The target was a Hyphomicrobiales protein containing a C-terminal domain of the microcin J25-processing protein McjB, and the sequence used may be just one domain of it. Its site combined a largely hydrophobic face with an exposed strand edge and nearby arginines.

Target sequence: MPPEAADAPAPQALDRLVFRLRLWLSARTLPARIAGRSFSGILVQASSAQPDTWPRFPVPYIAKRVGRVARWPILMRNNRCLRTGLVGFAALRRCGYDPKLHFSVDPKSVGKPRLSAHCWVTLDGVEVINASIPGQVQIHVHAAPALDHHDPRGARA

Starting design, a 67-residue minibinder: MKKMLKKFKKYSKKNKEDPSEVFIAFFIYASISGGGDDDDDDTLTFDVDDKEFQKFFKELFEYLMKQ

Backbone model:
Amino acid sequence: MPPEAADAPAPQALDRLVFRLRLWLSARTLPARIAGRSFSGILVQASSAQPDTWPRFPVPYIAKRVGRVARWPILMRNNRCLRTGLVGFAALRRCGYDPKLHFSVDPKSVGKPRLSAHCWVTLDGVEVINASIPGQVQIHVHAAPALDHHDPRGARA
Amino acid sequence: MKKMLKKFKKYSKKNKEDPSEVFIAFFIYASISGGGDDDDDDTLTFDVDDKEFQKFFKELFEYLMKQ
């Protein structure tokens, strides 16, 4: 049994296959995961992920695979940017990154029959999944805590 | 839509959620209910036909902008 040959190429290939399958399932099952009745904490529930539980793939690779899943017409046709943002945020978190999830609205659409919004993901201030839309107003930035220590902000963690 | 509006208003009034989280909860809930639109691919568009709901979101947004 040749451990060096098996370790170097085969584990990464298997990790990539597992990553792509888990990512697809994450996107497919997102509505069921948040079909609970509570509005409180729905963003936390929709974006939840255990940190550092997946191999630390390069960010461009993660973003590419998230975008490919989001472009699947049957699974993610509606609300693509929201699902891409939620799935991408969770995937980055699982791979050991500390992303932020941003939400914006078109101020001209507020108070009118058609409300327009957007979401995107940044890493250290760099837009890595989706991109902000010029002219929209950012209304929220979400980041998951590393650990729950019951601190006022979770800041010590 | 009217049933969802009533539930959403209750949630907002019980509030412990800041105004931005109210917008986000609406975006997520409406998306699950099939209220989202896939035109333009990378934007979210929601039909808010109820004038009381339109006013509610306008007031909420104005509060956010005063910060």

Structures and outcomes alike were computed, so every statement about binding is a prediction from a modelled interface.

At the start, the binder's first helix lay against target F39 and S40, and its second covered target residues including L43, F103, V105 and A117. Its second strand paired with the target strand at L115 and A117, while its third helix reached target V110 to P113, V137 and I139. A script chose the changes, applying each set to the best design so far, called the working design.

The first variant carried E17->L and Q54->E, and it ranked far worse. Binder E17, in a loop, had made no steady target contact, while Q54 in the third helix had rested on target G111, K112 and P113. No reliable pose emerged, so the contacts could not explain the drop. The starting sequence remained the working design.

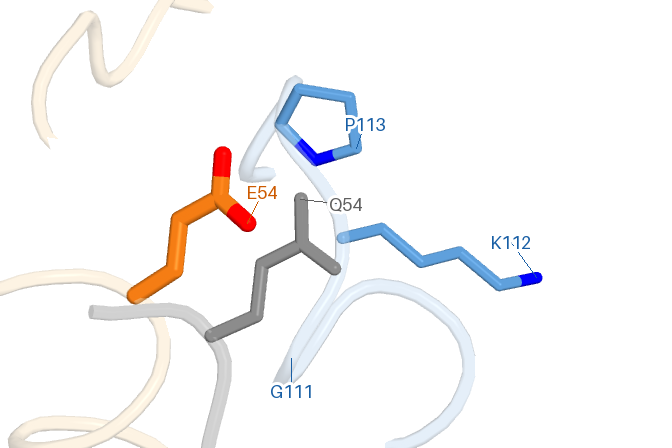
Binder Q54->E beside target G111, K112 and P113, with the old side chain gray, the new one orange and target residues blue. The close-ups each come from a single predicted structure, whose polar contacts are dashed; the discussion ignores those that don't recur across predictions.

With Y11->T and F27->L, the modelled interface deteriorated. Binder Y11 had covered target F39 and S40 from the first helix, and F27 had reached V105, L115 and A117 from the second. The variant could not be placed with confidence and was dropped. Both changes removed an aromatic ring, which may have left hydrophobic surface poorly covered.

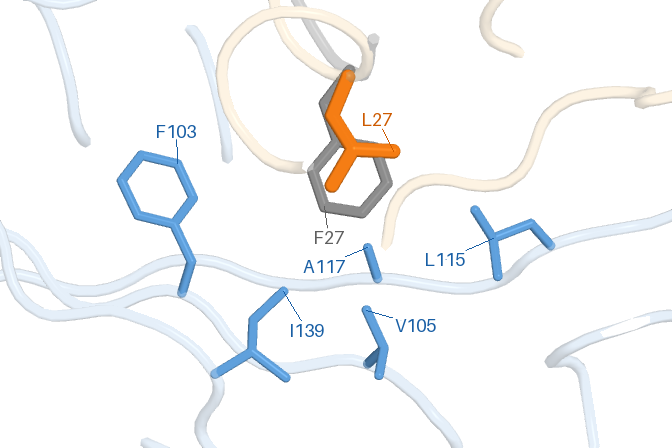
Binder F27->L among target F103, V105, L115, A117 and I139.

Combining F46->D with Q54->L gave a variant that underperformed badly in silico and was discarded. Binder F46 had formed a backbone hydrogen bond with target L115, and Q54 had lain along the target's G111 to P113 loop. Aspartate favors strands less than phenylalanine does and might have disturbed the pairing, but the new pose was too uncertain to tell.

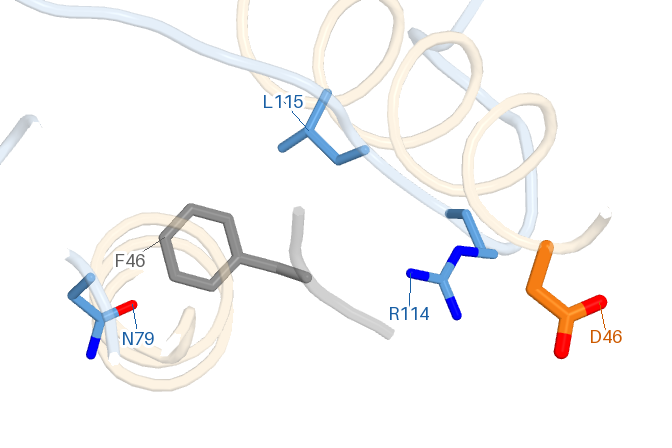
Binder F46->D near target N79, R114 and L115, with the variant laid onto the earlier design's pose.

Next came I32->M and L44->M, and the modelled interface improved. In the binder's second helix, M32 kept isoleucine's contact with target I34 and added P31. In the second strand, M44 gave up target N79 and C81 and gained H118, retaining L82, A117 and the backbone bond to A117. Flexible, unbranched methionine may have fitted these surfaces more easily, though neither change was tried alone. This became the working design.

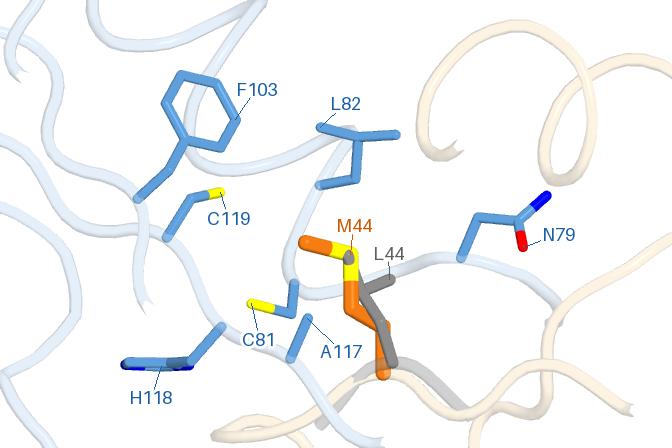
Binder L44->M with target N79, C81, L82, F103, A117, H118 and C119.

A variant with D38->E and Q54->R ranked about the same. In the binder's first strand, D38 had formed a salt bridge with target R80, whereas E38 hydrogen-bonded to the backbone of N78, N79 and R80. Binder R54 met the same target loop as glutamine had. Elsewhere, binder T45 gained a backbone bond to target N79 and binder F26 left target L115. These exchanges may have balanced out, and neither change was kept.

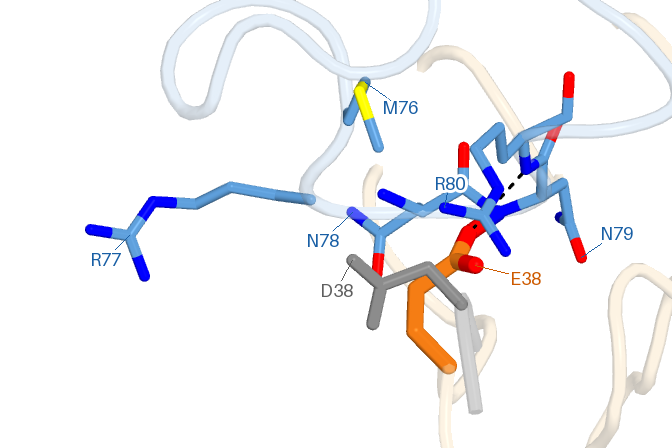
Binder D38->E beside target M76, R77, N78, N79 and R80.

After F23->E and T45->W, the design ranked far worse and was set aside. Binder F23, in the second helix, had leaned on target I139, and the strand residue T45 had hydrogen-bonded to target R114 and touched S116. No trustworthy pose was found. Either a charge against hydrophobic surface or a bulky ring in place of a small hydroxyl group could have been responsible.

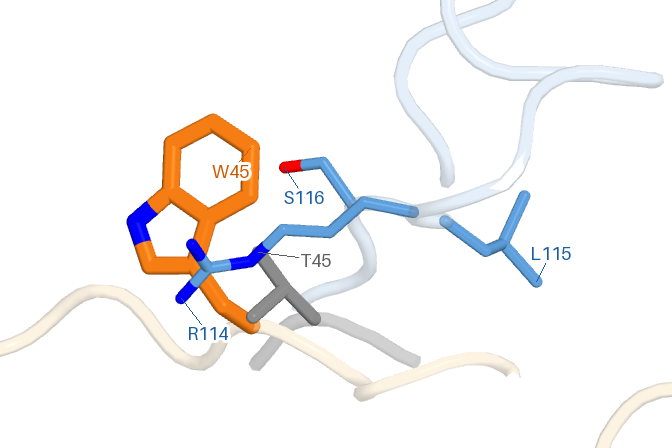
Binder T45->W near target R114, L115 and S116.

The pair Y11->A and F26->L made the modelled interface deteriorate sharply. Binder A11 still touched target F39 but no longer S40, and L26 in the second helix lost phenylalanine's contact with target L115. Contacts also came and went elsewhere, including the loss of binder L64 against target I139. The smaller side chains probably covered too little surface, and the working design stood.

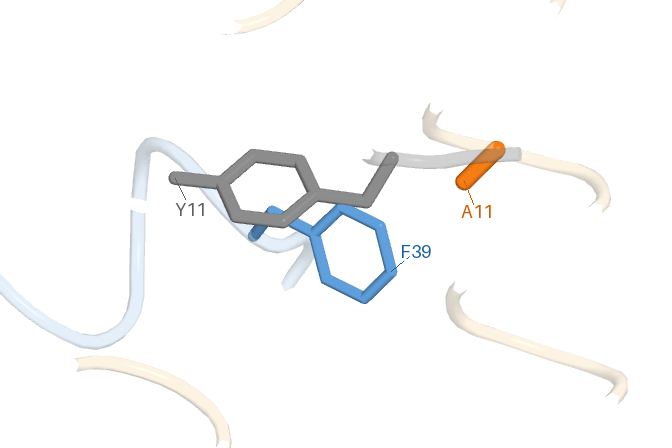
Binder Y11->A at target F39, with the old binder laid onto the new pose.

With S20->A and D38->E, the variant outperformed the working design in silico and replaced it. Binder A20, in the second helix, stayed against target H140 but lost serine's hydrogen bond to it and the contact with I139. Binder E38 moved the salt bridge from target R80 to R77. Binder T43 also gained contact with target I133, and T45 a backbone bond to N79. Alanine's preference for helices may have helped, since D38->E had brought no net gain alongside Q54->R, but neither change was isolated.

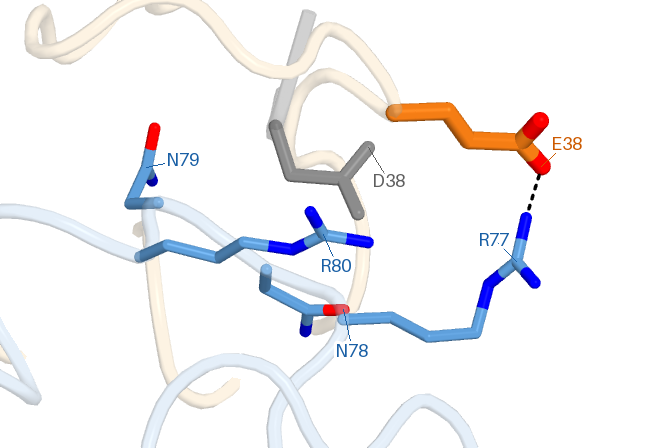
Binder D38->E beside target R77, N78, N79 and R80.

Introducing F27->I and T43->S produced a far worse ranking, and both were dropped. Binder F27 had spanned target V105, A117 and I139, but isoleucine reached only A117. In the second strand, S43 merely grazed the target where threonine had sat against I133. Binder S31 also lost its hydrogen bond to target N79. New contacts from binder F23, I24 and D41 apparently could not make up for the thinner packing.

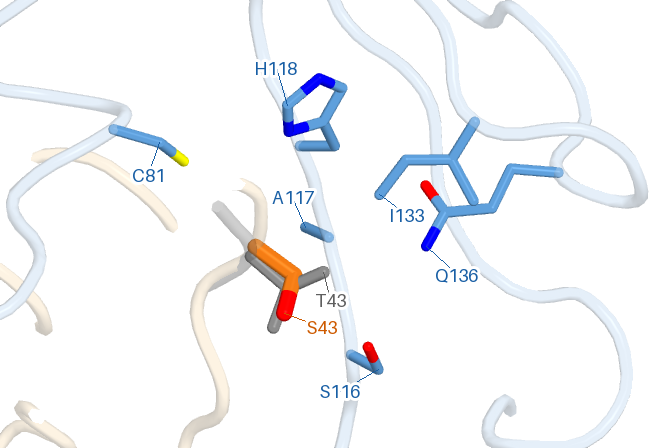
Binder T43->S near target C81, S116, A117, H118, I133 and Q136.

The variant bearing Y11->V and V48->I underperformed in silico and was not kept. Binder V11, like alanine before it, held target F39 but lost S40. In the loop after the second strand, binder I48 preserved the backbone bond to target P113 and added contact with L115, while binder F26 lost its own contact with L115. Every variant lacking Y11 had fallen behind, suggesting that the ring mattered.

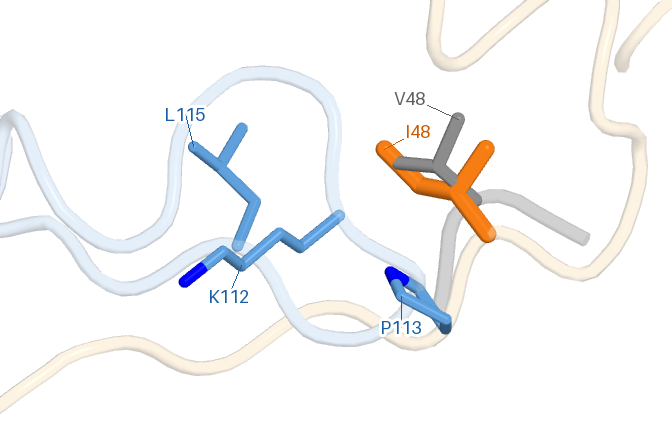
Binder V48->I next to target K112, P113 and L115.

When D42->G was paired with V48->I, the design ranked better and became the working design. Binder I48 again added target L115 to its backbone bond with P113. In the second strand, G42 lost aspartate's backbone bond to target H118 and only brushed the surface. Binder T43, T45 and M32 gained target H118, S116 and M76 respectively, while K7 and Y29 lost contacts. Glycine may have let the strand settle, and the result pointed toward Y11->V as the liability in the previous variant.

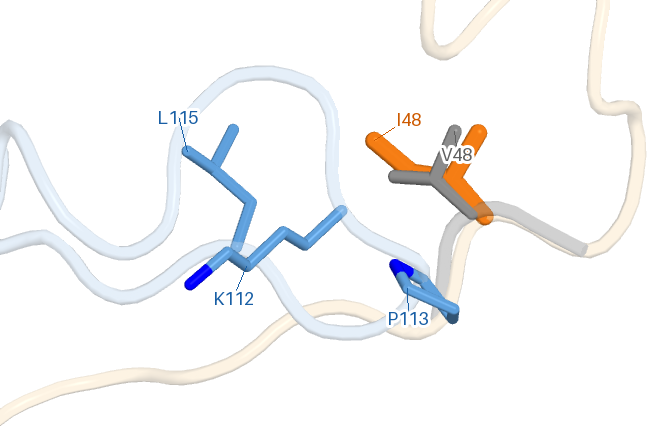
Binder V48->I with target K112, P113 and L115.

The modelled interface deteriorated with I24->V and G36->A, so neither was adopted. Binder V24, in the second helix, still met target L43, F103 and H140, though with a shorter side chain. In the glycine-rich loop, binder A36 touched target N79 but lost glycine's backbone bond to N78. Binder F23 and F26 both left target L115, and binder E21 lost its bond to the backbone of target G41. Looser helix packing or a stiffer loop could account for the result.

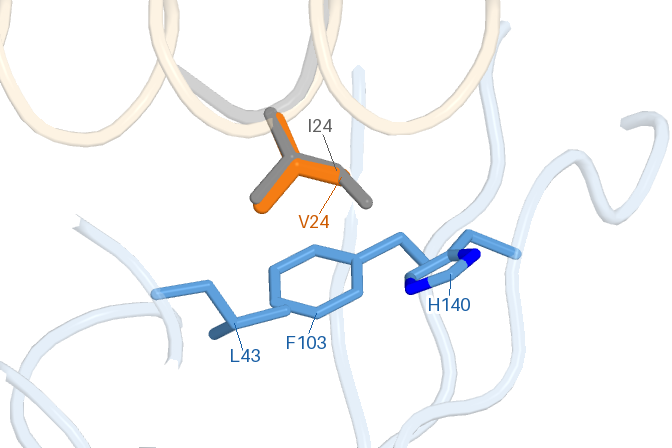
Binder I24->V against target L43, F103 and H140.

Together, F27->I and Q54->R underperformed by a wide margin in silico and were rejected. Binder I27 touched target L82 instead of V105 and A117, while R54 kept glutamine's contacts. Because Q54->R had appeared in a variant that held its rank, and F27->I in another large drop, losing the ring was the likelier cause.

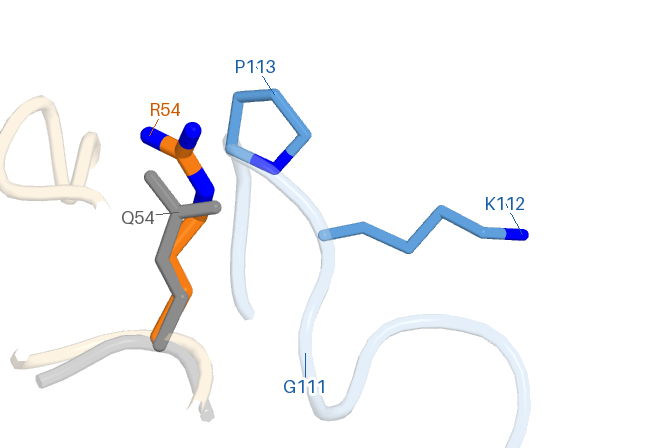
Binder Q54->R along target G111, K112 and P113.

Changing I24->V alongside A25->T gave a worse ranking and left the working design in place. Binder V24 again kept the same target partners, and its helix neighbor T25 pressed on target F39 and I42, which alanine had hardly reached. Among other shifts, binder E21 again lost target G41, and binder M32 lost target M76. Both valine variants had declined, hinting that isoleucine filled this spot better.

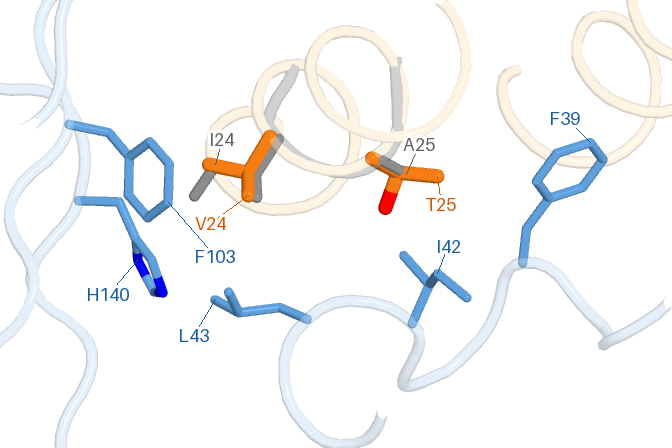
Binder I24->V and A25->T with target F39, I42, L43, F103 and H140.

With K58->F and L64->M, both in the third helix, the modelled interface deteriorated. Binder K58 had lain against target G111, whereas phenylalanine only skimmed V110 and G111. Binder M64 retained leucine's contact with target I139. The ring seemed to find little to bury against, although these small differences did not fully explain the decline. Neither change was carried forward.

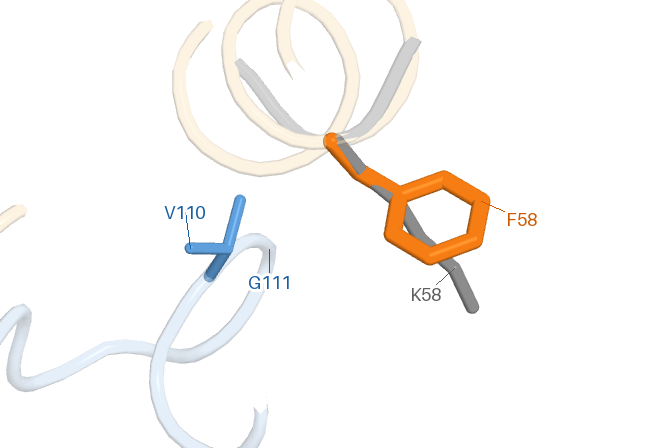
Binder K58->F near target V110 and G111.

A variant combining F27->D and F57->N ranked far worse and was discarded. Binder F27 had covered target V105 and A117, while F57 in the third helix had scarcely touched target V110. No dependable pose resulted. Aspartate would be costly to bury on this hydrophobic face, and losing F57 might also have unsettled the binder's own fold.

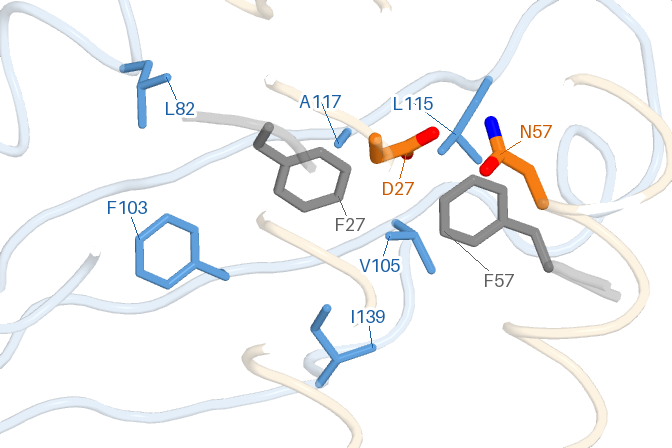
Binder F27->D and F57->N with target L82, F103, V105, L115, A117 and I139, the variant laid onto the earlier design's pose.

The best design overall carried S20->A, I32->M, D38->E, D42->G, L44->M and V48->I. It ranked far better than the start, and its interface was predicted with confidence.

Final design: MKKMLKKFKKYSKKNKEDPAEVFIAFFIYASMSGGGDEDDDGTMTFDIDDKEFQKFFKELFEYLMKQ

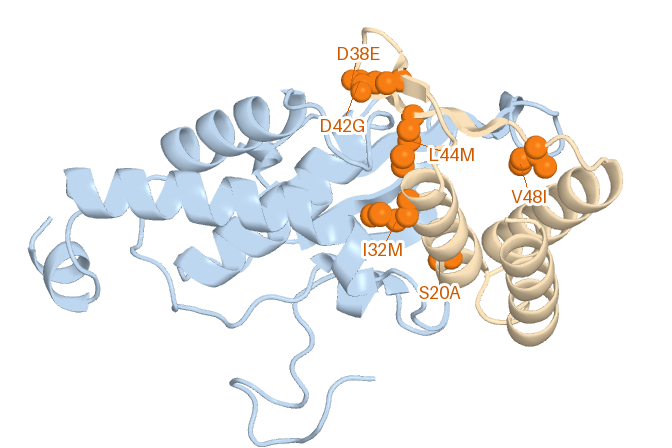
The whole final complex, with the target pale blue, the binder pale orange and side chains that differ from the start as orange spheres.

For this target, the predictions favored a hydrophobic helix beside a paired strand. The helix did best with binder F27 over target V105 and A117, and binder I24 against target L43, F103 and H140. Binder F23 and F26 covered target L115, and binder Y11 covered target F39 and S40. The favored design also placed a flexible methionine at binder position 32, against target P31, I34 and M76, and another at 44, against target L82, A117 and H118.

Backbone bonds from binder M44, F46 and I48 to target A117, L115 and P113 anchored the strand, supported by small threonines at binder positions 43 and 45. Glycines at binder positions 34 to 36 bonded to target N78 and N79. Acidic side chains suited the target's arginines, with binder D37 and D47 meeting R114 and binder E38 meeting R80 in the final model.

The predictions disfavored shrinking binder Y11, I24 or F27, placing acids at binder positions 23, 27 or 46, and adding large rings at 45 or 58. Since all changes came in pairs, the firmest lesson was the most repeated one: every variant that gave up F27 or Y11 ranked worse.